Engineer: The target is a nucleotidyltransferase family protein from Faecalicoccus pleomorphus, and the site is a largely helical surface. Our starting point is a 94-residue minibinder.

Target: MHKNQLTKEQAILCKMISNVLFQTNFDKNQFIDFDKVYECAKKQAVITPAFLNSNEYQIDDLLKNTIFSSLISQADLTARNYSYHAYLHSIMKKHHVEYCVLKGVASAHYYPQPMIRQMGDVDFVIKSEDSNRVETILKKEGFHRLDQNHCCHKVYIKEDMYFEMHFDFPGLPDQKQESTVRDVLSNFFNETQEIKEDGFTYVVPSDFYHGLVMLMHTQKH

Starting binder: DDDDDDDFFLSLLFLFHLHSYEQLVAFFKKLAKKAGDKGKEQIKKFAEVAEIFAEDDDDDDDDDDDDEFLSDSHIVLAVFLRKNFPEFFEFFFN

The predicted pose of the binder on its target:
Amino acid sequence: MHKNQLTKEQAILCKMISNVLFQTNFDKNQFIDFDKVYECAKKQAVITPAFLNSNEYQIDDLLKNTIFSSLISQADLTARNYSYHAYLHSIMKKHHVEYCVLKGVASAHYYPQPMIRQMGDVDFVIKSEDSNRVETILKKEGFHRLDQNHCCHKVYIKEDMYFEMHFDFPGLPDQKQESTVRDVLSNFFNETQEIKEDGFTYVVPSDFYHGLVMLMHTQKH
Amino acid sequence: DDDDDDDFFLSLLFLFHLHSYEQLVAFFKKLAKKAGDKGKEQIKKFAEVAEIFAEDDDDDDDDDDDDEFLSDSHIVLAVFLRKNFPEFFEFFFN
């Protein structure tokens, strides 16, 4: 409780994002230290959704240039990220691998404009029994494995994009509670959906399972 | 009045950063009463998962909570909840 209050700049950041996502009111008449808000957004990796409408704010020219550079860099990453998701789909379809994107373009669908999501790696999940078969397929397609042994995922690079292949669900609880969460997730692969956007195709979770995975991810802290 | 408590996104973030998971579970149970049959079952599964993670031992370290107060997961979850469980919005204003 006592540590759960947001700082002034954190609250302003949340209201800026809420204004972009949900068109809620944002009081532009208050004094705002945009340098502190920008650093806060940078730390949370939410510069793009926070500052997409920065033209509407009174921000000095130096910071405006920094924000603009950040937005351009993120737009480039997003465009390449979409292409790599489509490429992954083509490989999985060709080899009849059952897979599902985690986050990435699947999460971007929930943003009012998918392009405002700050993209990172290509994260996807496969059935655990397919892990070695899919690794063989990816290596033949020119992917290079980067990580050593991990119990739940393997990390690859292709050209300039990192791919994280989960062969088990991330964020599962330890010990006695693991089986309960696995029972909740038991229909995950039965309820995936194929999305087609602008000639790109990818497989994403159902709305329910996507929300559940996001809930599990927020509960890590 | 300068601090708008009506903001759905901000209110949701306060819930996720409360260490009282009993409040989060109570919110999901209240939403289940307002949801249709499919939504009720899904909310119950959410509450079950939330209860499991309430047993997390991160309460041993209070100082880390400020580092990740907001992430892509929070943004997506907020949009997901508003889109799929509009009763969640009413919960904060009743």

Analyst: The site includes target C14, I17 and F22, the area around Y110, and the helix carrying F208, L215 and Q219. Every structure and change in binding here is computed rather than measured. Each round mutates the working design, meaning the best binder so far.

Engineer: Binder Y21 rests against target Q219, and binder F53 against target P173, M216 and Q219. Say what Y21N with F53Y does to the interaction.

Analyst: The pair is predicted to tighten it, and both mutations carry forward. N21 makes no lasting contact. Y53 keeps the old partners, adds target K220 and hydrogen-bonds to the backbone of target G171. That hydroxyl plausibly helps, though neither mutation is tested alone.

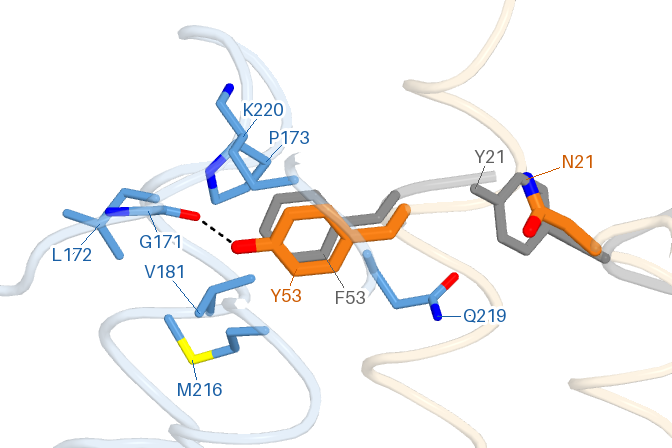
F53Y and Y21N with target G171, P173, Q219 and K220, showing old side chains in gray, new ones in orange and target residues in blue. Here and below, any dashes link polar atoms that lie close in one sampled model; the description keeps to bonds found in a majority of the models.

Engineer: In binder helix 1, L10 and L13 both touch target C14. Before I order L10M with L13F, does it hurt binding?

Analyst: Yes, predicted binding suffers, so both leucines stay. M10 still meets target C14, but F13 shifts to target L6, and binder V49 loses target L215. The ring may fit this spot less well.

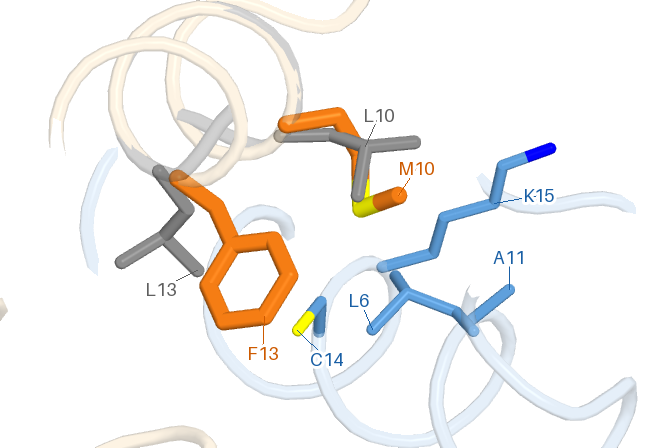
L10M and L13F near target L6 and C14.

Engineer: Binder loop residue L70 touches target L13 and makes a backbone hydrogen bond to target Q44. F80, in binder helix 4, meets target Y110, D207, F208 and G211. Do L70I and F80Y make a weaker binder?

Analyst: No, a stronger one in the predictions, and both join the working design. I70 keeps the backbone bond and lies against target I17 and Q44, while Y80 keeps the same neighbors. Isoleucine's branching may fit better, or the hydroxyl may suit the polar target D207.

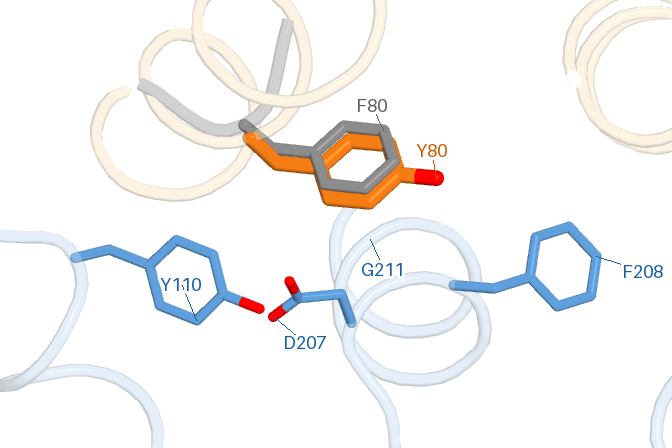
F80Y among target Y110, D207, F208 and G211.

Engineer: A50, in binder helix 3, grazes target L215, while binder loop residue D64 has no stable contact. Would one anticipate weaker binding from A50Y with D64P?

Analyst: Yes, much weaker binding is expected, and neither is kept. P64 stays unengaged. Y50 hydrogen-bonds to target Q219, but binder L24 loses that residue and binder V49 loses target L215. The large ring probably crowds its neighbors.

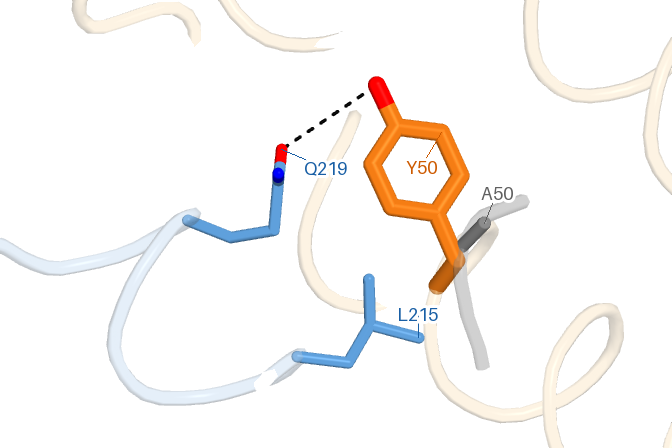
A50Y beside target L215 and Q219.

Engineer: Binder F9 covers target I17, S18 and F22, and binder V76 sits against target S107, Y110 and M214. What do F9L and V76T do to the interaction?

Analyst: They loosen the modelled interaction greatly and are dropped. L9 reaches target C14 and I17 but gives up S18 and F22, and T76 loses target Y110. Shrinking one hydrophobic side chain and making another polar could each contribute.

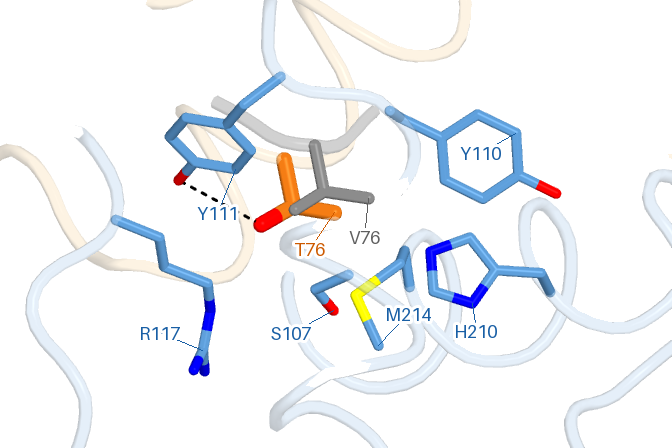
V76T among target S107, Y110 and M214.

Engineer: F28, in binder helix 2, contacts target L215, and binder loop residue E68 brushes target Q44. Before F28Q and E68I go on the order sheet, do they hurt?

Analyst: Yes, predicted binding suffers badly, so neither stays. The binder cannot be placed reliably, leaving no new contacts to interpret. Losing the phenylalanine might disturb hydrophobic packing, but that is conjecture.

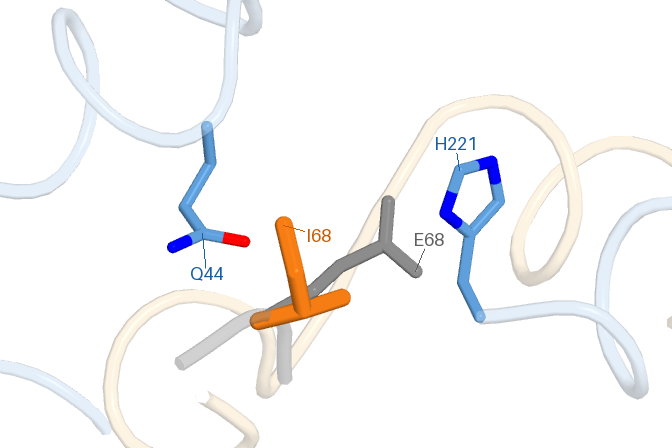
E68I near target Q44 and H221.

Engineer: Binder S20, in a loop, has no regular partner. Binder Y53 bonds to target G171 and touches target L172, P173, M216, Q219 and K220. Do S20W and Y53Q weaken the binder?

Analyst: Yes, it is predicted to be weaker, and the working design stands. W20 reaches target L215, which binder F28 and V49 lose. Q53 retains only the bond to target G171 and contact with Q219. The hydrogen bond may be insufficient without the ring, or tryptophan may displace useful packing.

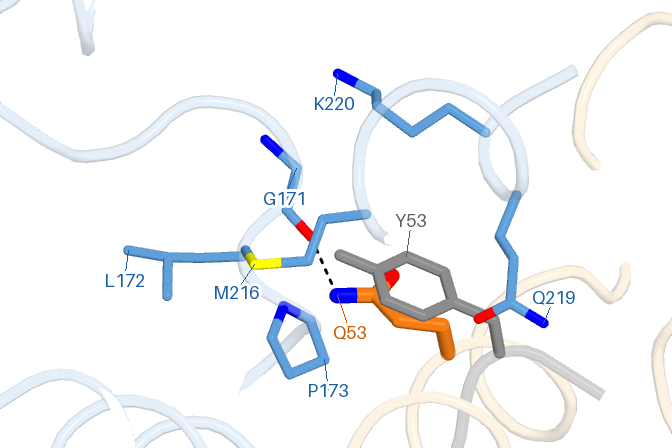
Y53Q with target G171, P173, M216 and Q219.

Engineer: Binder loop residue H17 skims target M1, and K45, in binder helix 3, lies along target V184 and F208. Would one expect H17W with K45F to bind less well?

Analyst: Yes, far weaker binding is anticipated, so both are discarded. W17 finds no lasting partner, and F45 keeps the same ones. Binder F8, L13 and L24 lose contacts while V79 and Y80 gain some, which does not clearly explain so large a drop.

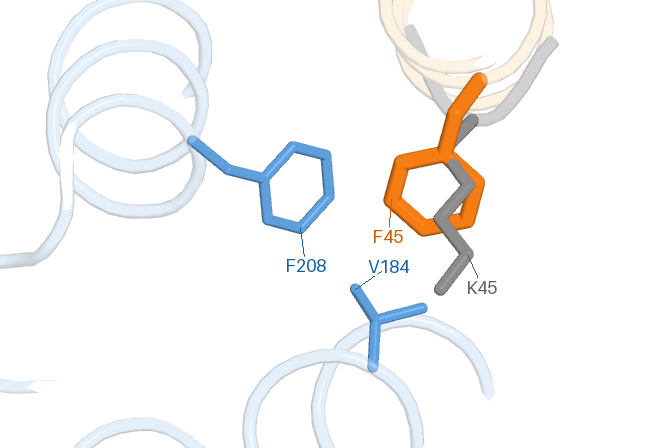
K45F beside target V184 and F208.

Engineer: In the binder's loops, L18 touches target K3, and D56 sits near the similarly charged target D174. Say what L18R and D56E do to the interaction.

Analyst: They tighten it in the predictions, and both enter the working design. R18 only brushes target Q219 and H221. E56 forms a salt bridge with target K220, touches target P173 and D174, and hydrogen-bonds to the latter's backbone. The like charges remain close, but the extra reach may outweigh that, though R18 could also contribute.

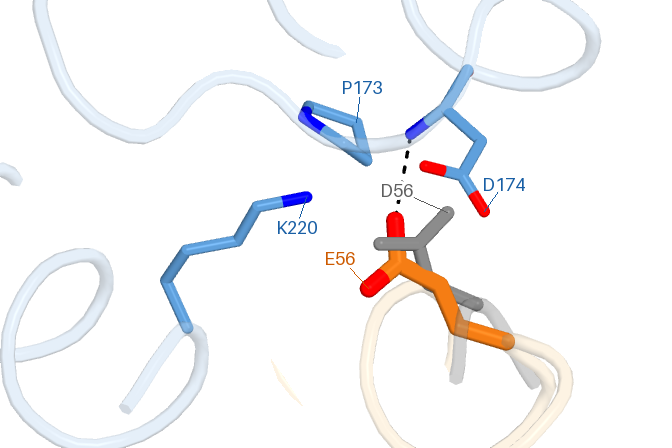
D56E with target P173, D174 and K220.

Engineer: L24, in binder helix 2, leans on target Q219, while binder loop residue D57 has no stable contact. Before I order L24R with D57E, does it hurt?

Analyst: Yes, computed binding suffers greatly, so neither is retained. Neither new side chain holds a target contact, and binder V49 loses target L215. A charge at position 24 may unsettle the packing there.

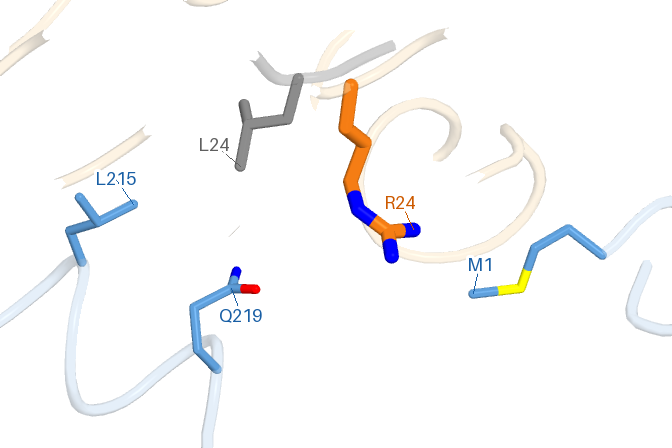
L24R near target M1, L215 and Q219.

Engineer: Binder D64 remains unengaged, and S73, in binder helix 4, lightly meets target M214, H217 and T218. Do D64P and S73D make a weaker binder?

Analyst: Yes, weaker as modelled, and both are left out. P64 still has no partner. D73 hydrogen-bonds to target H217 and touches target T218, yet binder L24 and V49 lose contacts. Aspartate may shift the binder's seating, or proline may constrain the loop.

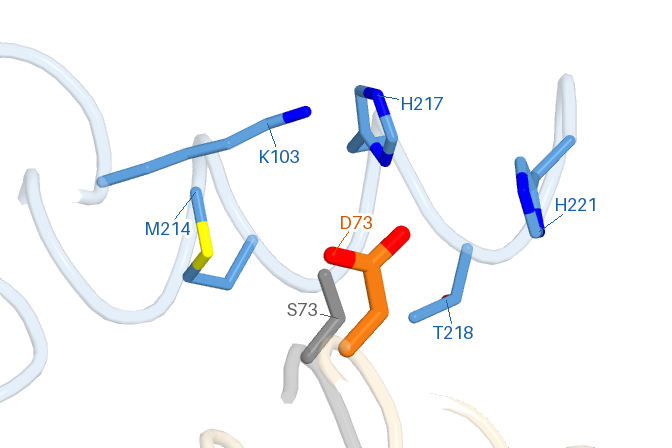
S73D near target M214, H217 and T218.

Engineer: Binder A50 has only slight contact with target L215, as does binder S73 around target H217. Would one anticipate weaker binding from A50Y with S73D?

Analyst: Yes, much weaker binding is expected, leaving the working design unchanged. Y50 hydrogen-bonds to target Q219 and D73 to target H217, but binder L24, V49 and E55 lose contacts. The new bonds apparently cannot repay the disruption.

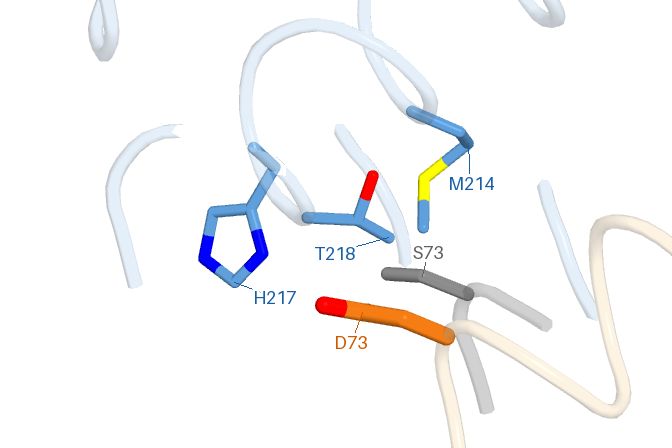
S73D beside target M214, H217 and T218.

Engineer: Binder E68 grazes target Q44 and H221, and R82, in binder helix 4, rests on target F22. What do E68L and R82K do to the interaction?

Analyst: Nothing notable; the predicted interaction holds, and the pair is not adopted. L68 still just brushes target Q44, and K82 keeps target F22, probably because lysine offers a similar aliphatic stem.

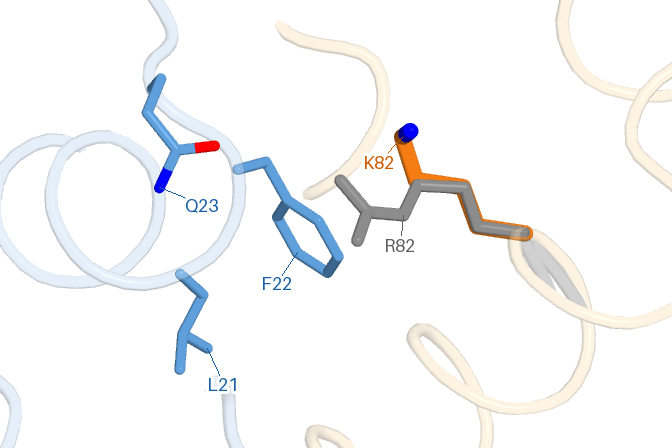
R82K near target L21, F22 and Q23.

Engineer: Binder L24 contacts target Q219, and binder S73 skims target M214, H217 and T218. Before I order L24R with S73D, does it hurt binding?

Analyst: Yes, predicted binding falls sharply, and neither carries forward. D73 again bonds to target H217, but R24 scarcely reaches target Q219, and binder V49 and I70 lose contacts. Both rounds with L24R fare badly, which casts suspicion on the arginine.

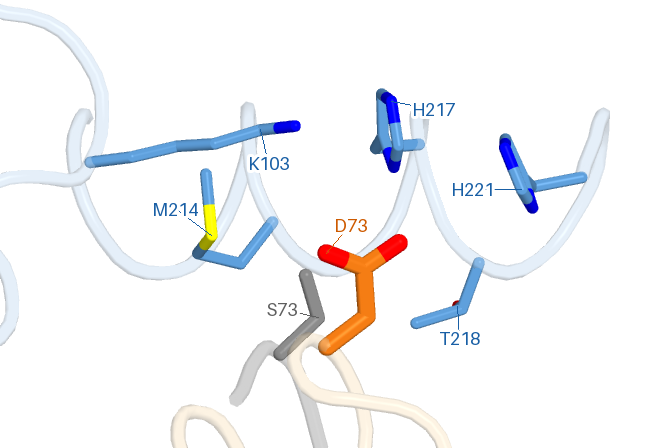
S73D with target M214, H217, T218 and H221.

Engineer: Binder H17 now has no consistent contact, and binder A50 still grazes target L215. Do H17S and A50Y weaken the binder?

Analyst: Yes, it is predicted to be far weaker, so both are set aside. S17 stays unengaged. Y50 presses against target L215 and Q219, while binder L24, V49 and E55 lose contacts. Every pairing with A50Y fares badly, suggesting too little room for tyrosine.

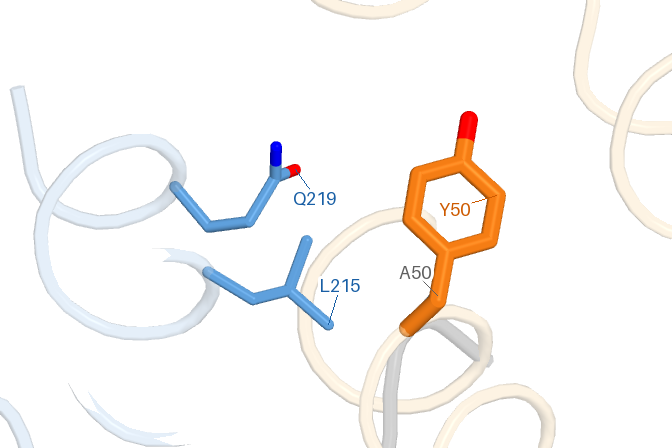
A50Y with target L215 and Q219.

Engineer: Which design comes out best, and what does this target want?

Analyst: The best carries Y21N, F53Y, L70I, F80Y, L18R and D56E. It is predicted to bind far better than the start, with a confidently modelled interface.

Its sequence: DDDDDDDFFLSLLFLFHRHSNEQLVAFFKKLAKKAGDKGKEQIKKFAEVAEIYAEEDDDDDDDDDDDEFISDSHIVLAVYLRKNFPEFFEFFFN

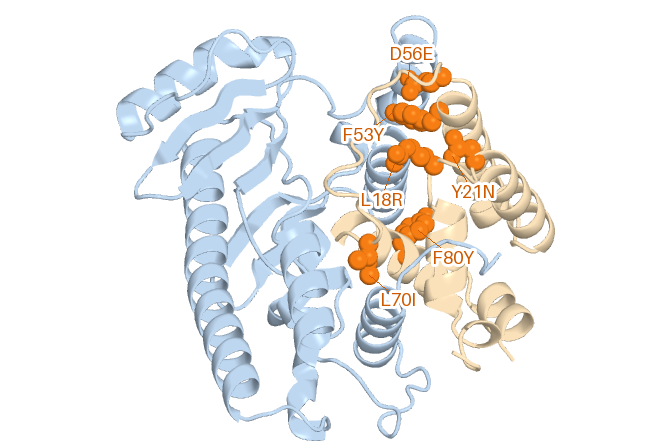
The final complex, with the target pale blue, the binder pale orange and side chains that differ from the start as orange spheres.

Analyst: The predictions favor broad hydrophobic coverage with polar contacts alongside, although paired mutations leave individual contributions uncertain. Aromatic binder F9 and branched I70 cover target I17, binder L10 and L13 meet target C14, and binder V76 and Y80 meet target Y110. The backbone of binder D67, F69 and I70 bonds to target Q44.

Around target L215 and Q219, they favor nonpolar binder L24, F28, F46 and V49, with a small residue at 50. Nearby, they favor tyrosine at 53, combining a ring with a hydrogen bond, and glutamate at 56, long enough to reach target K220.

They argue against bulk at binder position 50, positive charge at 24, and probably losing the rings at 9, 28 or 53. Above all, they disfavor gaining a hydrogen bond at the expense of existing packing.